Q: The target is arginine decarboxylase from Halobacteriales: MLECDVCRDRQFTVIRIVWGTGRASTPKASFDVALAAANVHQYNLRRLSSVIPAGVTVEEVGRAPDLGPTGGALDAVLARQTSQPGTRAAAGLAWARGDDGTGIFYEEEHHDPATVRERLAAGIERGCELRGIDATSPDTCVVTADPEPEAYTTAVAAAVYGESERLC

The starting nanobody is: QVQLQESGGGLVQPGGSLRLSCTASESIKNLVSMGWYRQISGKERELVARILIAFNTPDYSDSVKGRFTITRDNTKNTVYLQMNSLKRGDTAVYYCNAKFFDDQELEEIWGQGTQVTVSS

Modelled complex:
Amino acid sequence: MLECDVCRDRQFTVIRIVWGTGRASTPKASFDVALAAANVHQYNLRRLSSVIPAGVTVEEVGRAPDLGPTGGALDAVLARQTSQPGTRAAAGLAWARGDDGTGIFYEEEHHDPATVRERLAAGIERGCELRGIDATSPDTCVVTADPEPEAYTTAVAAAVYGESERLC
Amino acid sequence: QVQLQESGGGLVQPGGSLRLSCTASESIKNLVSMGWYRQISGKERELVARILIAFNTPDYSDSVKGRFTITRDNTKNTVYLQMNSLKRGDTAVYYCNAKFFDDQELEEIWGQGTQVTVSS
Repeated sequence: MLECDVCRDRQFTVIRIVWGTGRASTPKASFDVALAAANVHQYNLRRLSSVIPAGVTVEEVGRAPDLGPTGGALDAVLARQTSQPGTRAAAGLAWARGDDGTGIFYEEEHHDPATVRERLAAGIERGCELRGIDATSPDTCVVTADPEPEAYTTAVAAAVYGESERLC
Repeated sequence: QVQLQESGGGLVQPGGSLRLSCTASESIKNLVSMGWYRQISGKERELVARILIAFNTPDYSDSVKGRFTITRDNTKNTVYLQMNSLKRGDTAVYYCNAKFFDDQELEEIWGQGTQVTVSS
């Protein structure tokens, strides 16, 4: 079937690391604000596991450019923490690449950023060992949202794979 | 069993400095973090400073940022905590801590502790 082969081709060359924080009177609204800070609130996010394919670059951009149609699907490895009023939120990623260009993300979230950093360190070490990646300098990104007494607080860090894809 | 040996505690005046060291009895495979916690009398142990091995970065509690510096000497299995501008609130027992994977399990070991007293 010719149509299936075309649909299976690689359609992107970049993974973008984005992040944001948000505060609001409800949990979902605080998440929406955090996504807006990263400029990805207009997409339907599909959570990926964590594998980095060969042949793509990873760019830390913080705030995404326009990635395509509103309401389209956007594939991402997502760390998100929404915390009760008065509680801090932290979310982070760590990643590493092997010699063949493949790699792995780890995502972690907690209300304590020190816990996020520790879990990322443990996770990426394990993830590299499982894959035979000799990563001497893995990368990391951790975002912390300060507590707000009267509002829910969300921290988001995401690795966004390519661009928005139209949902039929 | 790997053991942690601390040294360098003592009595110091406010504004003074101390340097703690912690040596592991042998190289720790799959080390995740190594550093220092403290226990202020009547309170639970709290993080002071540690090195996250995967990232080769220090991780400090807010109360010591800018005053304490942690460093690691890989050739000696040792971490050092340089403590400057000490305050009476820094008085505590300081414990060396290491976390590492033993096969599938995250393991944690502690030193015996060293007393730091900040008093005029």

All structures and binding effects here are computed, and none has been tested experimentally.

Is this binder improved by leucine 52 to methionine, aspartate 59 to alanine and lysine 99 to asparagine?

A: It appears not; predicted binding worsens sharply. In the baseline, Leu52 rests against target Arg117 and Ala121, while Asp59 and Lys99 form salt bridges with target Arg117 and Glu118, respectively. The mutant cannot be placed reliably, perhaps because both charges disappear.

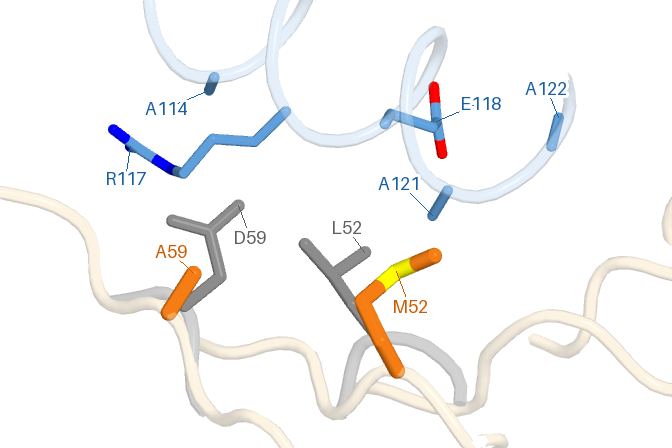
Leucine 52 to methionine and aspartate 59 to alanine on the baseline pose, old side chains gray and new orange, with target Arg117, Glu118 and Ala121 in blue. Dashes in these pictures mark polar contacts in a single prediction; a bond that most other predictions lack is treated as absent in the text.

Q: Do valine 32 to tyrosine, alanine 54 to methionine and aspartate 59 to glutamate strengthen binding?

A: No, modeled binding gets much weaker, with no dependable pose. The binder's Val32 and Ala54 both meet target Ala121 on a helix, and enlarging them together may crowd it.

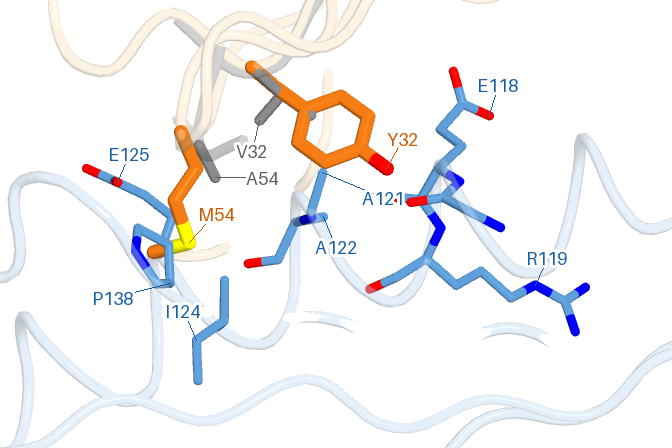
Valine 32 to tyrosine and alanine 54 to methionine, overlaid near target Ala121 and Ala122.

Q: Would you expect asparagine 30 to glutamine, valine 32 to serine and phenylalanine 55 to leucine to help engagement?

A: No, they should hinder it greatly. The binder's Phe55 fills a largely nonpolar patch of target Ala94, Leu120, Ala121, Ile124, Pro138 and Thr140. The new contacts are uncertain, but leucine probably covers less of it, and serine gives up valine's hydrophobic surface.

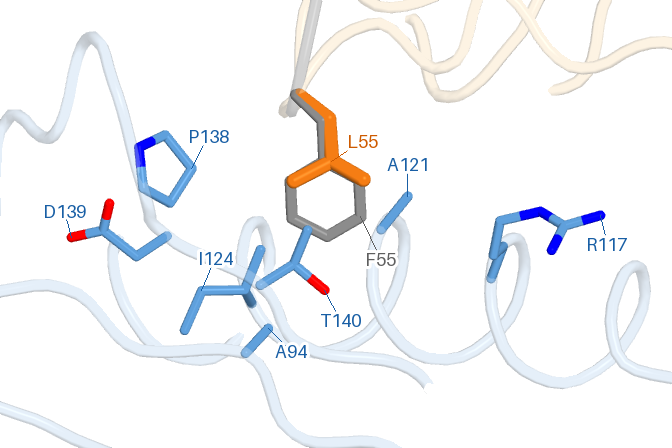
Phenylalanine 55 to leucine, overlaid near target Ala94, Ile124 and Pro138.

Q: I'm tempted to drop the mutant with leucine 52 to isoleucine, aspartate 59 to serine and phenylalanine 101 to methionine. Would I miss a better binder?

A: No, drop it; predicted binding declines steeply and the pose is uncertain. Serine cannot keep the salt bridge to target Arg117, and methionine replaces a ring lying against target Ala122.

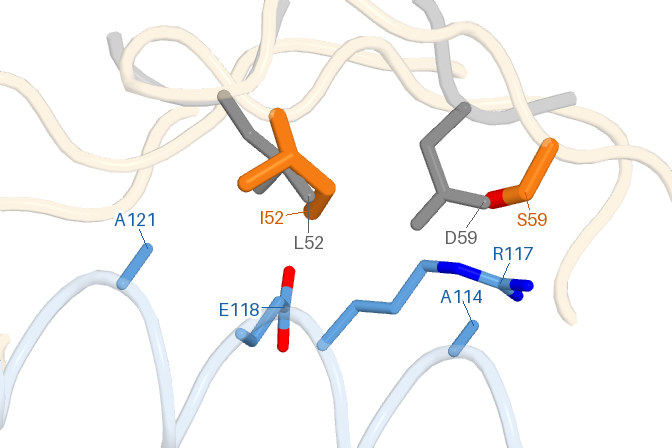
Leucine 52 to isoleucine and aspartate 59 to serine, near target Arg117 and Ala121.

Q: Would aspartate 59 to glutamate, lysine 99 to glutamate and phenylalanine 101 to histidine disrupt binding?

A: Yes, severe disruption is predicted. No clear arrangement emerges, but reversing the binder's charge at 99 plausibly turns attraction to target Glu118 into repulsion.

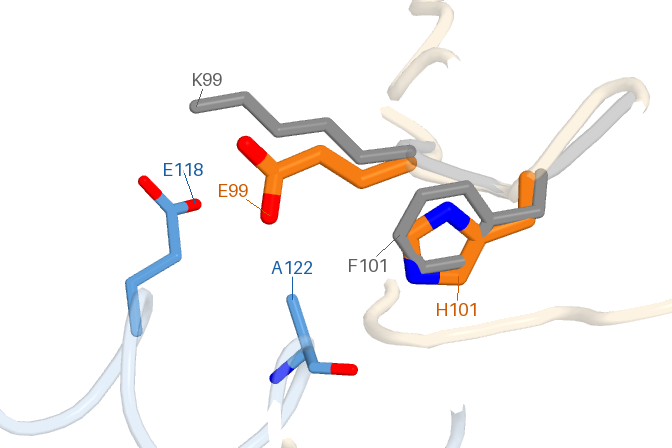
Phenylalanine 101 to histidine and lysine 99 to glutamate, overlaid near target Glu118 and Ala122.

Q: Is the binder improved by asparagine 30 to serine, leucine 52 to serine and alanine 54 to lysine?

A: It appears not; computed binding is far worse, and the placement is doubtful. Serine may leave a gap where binder Leu52 meets the helix, while lysine brings a charge toward nonpolar target Ala121.

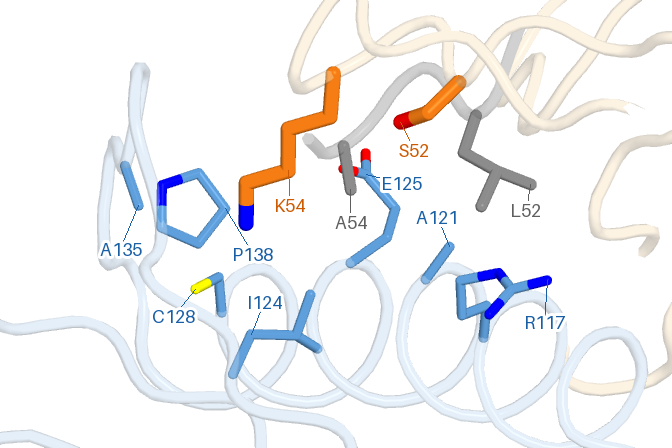
Leucine 52 to serine and alanine 54 to lysine, overlaid near target Arg117, Ala121 and Ile124.

Q: Do valine 32 to tyrosine, phenylalanine 55 to threonine and lysine 99 to tyrosine strengthen binding?

A: No, predicted binding gets far weaker. The binder gives up both its ring at 55 and a salt bridge to target Glu118, which may be why it finds no convincing position.

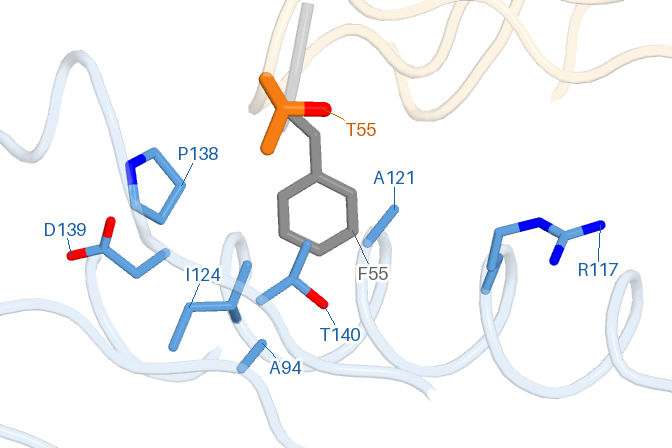
Phenylalanine 55 to threonine, overlaid near target Ala94, Ile124 and Pro138.

Q: Would you expect valine 32 to threonine, phenylalanine 55 to tryptophan and aspartate 103 to serine to help?

A: No, they should hinder engagement badly. Binder Asp103 only grazes target Arg126, so suspicion falls on tryptophan's bulk or threonine's polarity beside target Ala121. Without a trustworthy pose, that remains a guess.

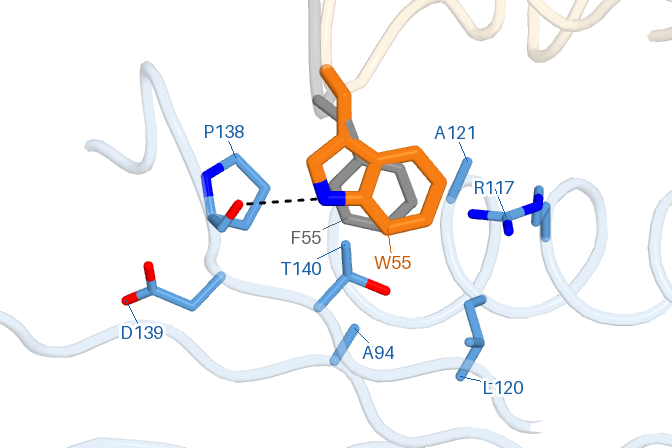
Phenylalanine 55 to tryptophan, near target Leu120, Ala121 and Pro138.

Q: Would dropping the mutant with phenylalanine 55 to aspartate, aspartate 59 to serine and aspartate 103 to proline mean missing a better binder?

A: No, drop it; modeled binding falls sharply, leaving the contacts unresolved. Burying a charge in the target's nonpolar patch is probably costly, as is losing the bridge to its Arg117.

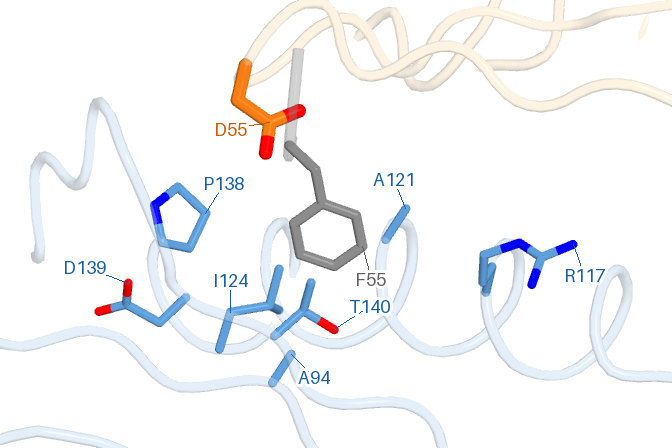
Phenylalanine 55 to aspartate, overlaid near target Ile124, Pro138 and Asp139.

Q: Would arginine 50 to valine, phenylalanine 55 to asparagine and lysine 99 to tyrosine disrupt binding?

A: Yes, predicted binding suffers heavily, with no settled pose. Binder Arg50 hydrogen-bonds to the backbone of target Ala114 and joins Lys99 in pairing with target Glu118. This mutant removes both positive charges along with the ring at 55.

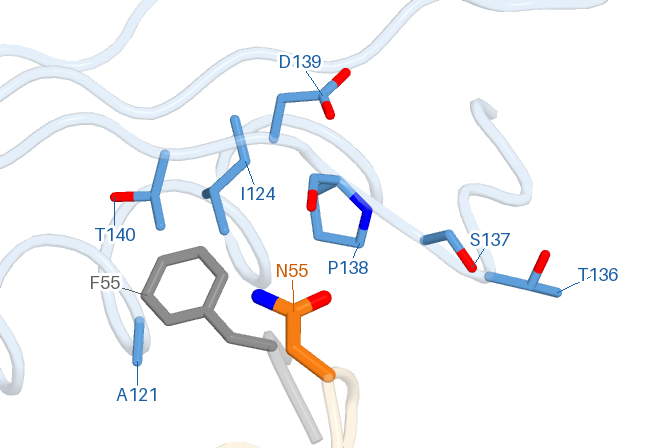
Phenylalanine 55 to asparagine, overlaid near target Ile124, Pro138 and Thr140.

Q: Is the binder improved by leucine 52 to aspartate, phenylalanine 55 to methionine and aspartate 103 to methionine?

A: It appears not; computed binding worsens greatly. The new geometry is unclear, but aspartate likely suits target Ala121 poorly, and flexible methionine may not substitute for a flat ring.

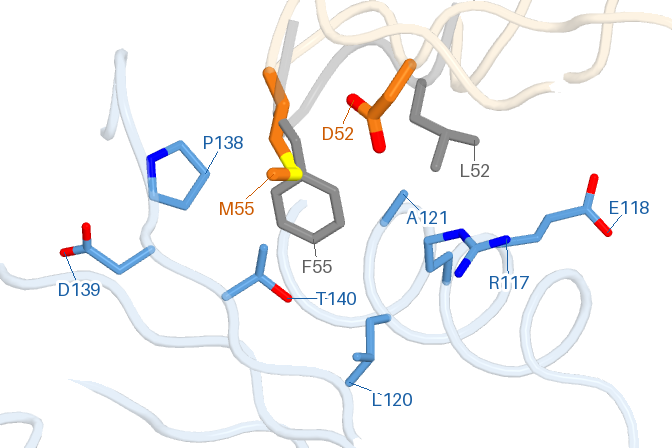
Phenylalanine 55 to methionine and leucine 52 to aspartate, overlaid near target Arg117, Ala121 and Pro138.

Q: Do asparagine 30 to arginine, alanine 54 to isoleucine and threonine 57 to serine strengthen binding?

A: Yes, predicted binding is much stronger, and this mutant becomes the baseline. Where Asn30 only brushes target Glu125 and Glu129, Arg30 forms a salt bridge with the first and lies against the second. Ile54 reaches beyond target Ala121 to Ile124, Glu125 and Pro138, and Ser57 gains a hydrogen bond to target Arg117.

Elsewhere, binder Ser33 and Leu52 now engage target Glu118, and binder Asp62 pairs with target Arg88. Matching charges and fuller packing probably help, though no mutation is tested alone.

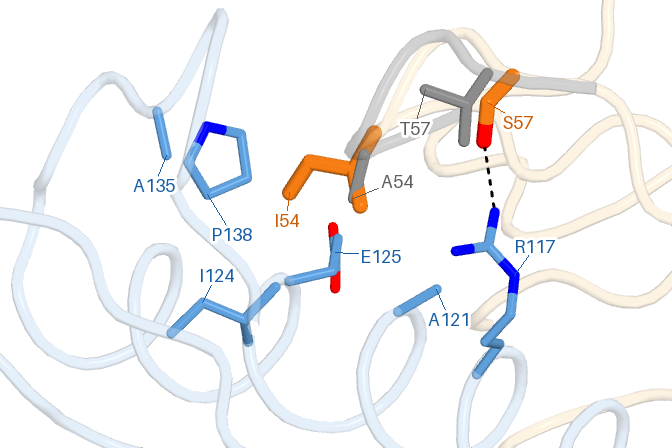
Alanine 54 to isoleucine and threonine 57 to serine, near target Arg117, Ile124 and Pro138.

Q: Would you expect valine 32 to isoleucine, isoleucine 54 to valine and phenylalanine 101 to isoleucine to help?

A: No, modeled engagement seems about the same, so the baseline stays. Ile32 picks up target Glu125 as Val54 lets it go, and Ile101 keeps target Arg126 but loses Ala122 and Glu125. Binder Ser33 and Leu52 also release target Glu118, with little apparent net cost.

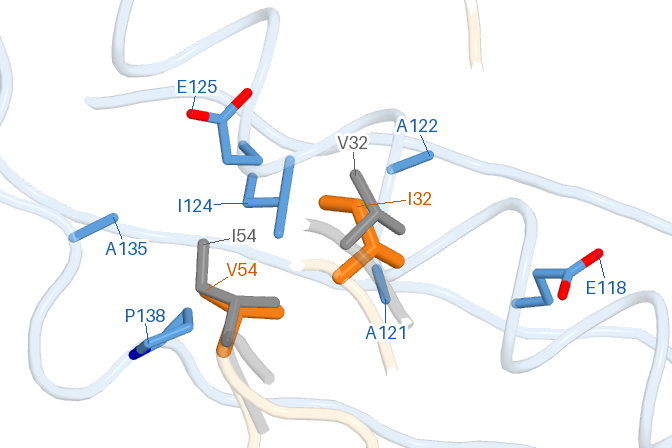
Isoleucine 54 to valine and valine 32 to isoleucine, near target Ala121, Ile124 and Glu125.

Q: I'm tempted to drop the mutant with isoleucine 54 to valine, aspartate 102 to arginine and aspartate 103 to glycine. Would I miss a better binder?

A: Yes, keep it; it is predicted to bind better and becomes the baseline. The contacts don't explain why: Val54 retains target Ala121, Ile124 and Pro138 but loses Glu125, and binder positions 102 and 103 make no steady contact before or after. A more positive CDR3 loop may suit this glutamate-rich helix.

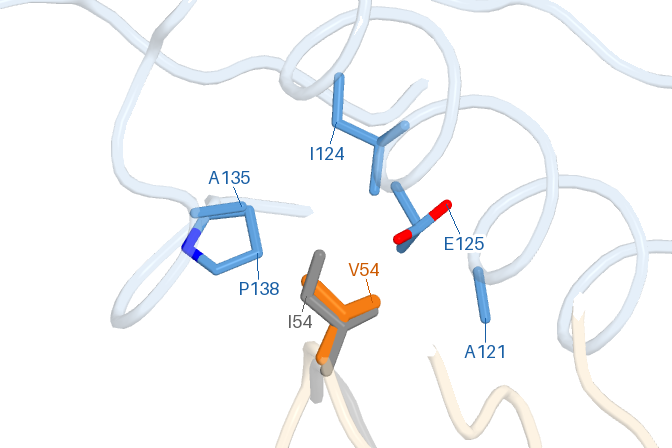
Isoleucine 54 to valine, near target Ala121, Ile124 and Pro138.

Q: Would serine 33 to valine, arginine 50 to lysine and aspartate 59 to alanine disrupt binding?

A: Yes, predicted binding weakens, so the baseline stands. Val33 cannot make serine's hydrogen bond to target Glu118. Lys50 keeps the salt bridge there but loses the bond to target Ala114's backbone, and Ala59 gives up both target Ala114 and the bridge to Arg117.

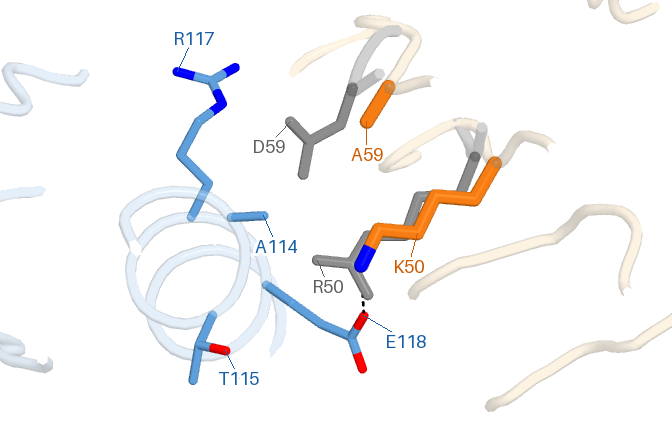
Arginine 50 to lysine and aspartate 59 to alanine, near target Ala114, Arg117 and Glu118.

Q: Which design comes out best?

A: The one carrying Arg30, Val54, Ser57, Arg102 and Gly103, with a confidently modeled interface and far better predicted binding than the start: QVQLQESGGGLVQPGGSLRLSCTASESIKRLVSMGWYRQISGKERELVARILIVFNSPDYSDSVKGRFTITRDNTKNTVYLQMNSLKRGDTAVYYCNAKFFRGQELEEIWGQGTQVTVSS

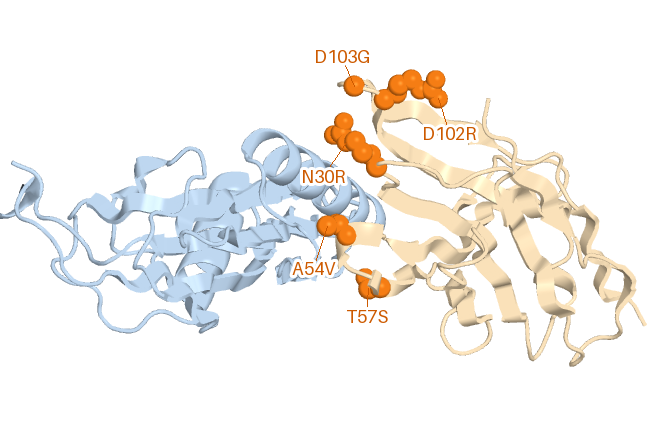
The whole complex, target pale blue and binder pale orange, with side chains that differ from the start as orange spheres.

Q: What does this target want from a binder?

A: The predictions favor a hydrophobic center around target Ala121: binder Phe55 in the nonpolar patch, flanked by Val32, Leu52 and valine or isoleucine at 54, with Phe101 against target Ala122. Around it they favor complementary polar groups, with binder Arg50, Lys99 and Ser33 on target Glu118, binder Asp59 and Asp62 on target Arg117 and Arg88, and binder Arg30 on target Glu125. A less acidic CDR3 may also help.

They argue against removing those salt bridges or replacing binder Phe55 or Leu52, even conservatively. Because the mutations always come in threes, each single-position preference remains an inference.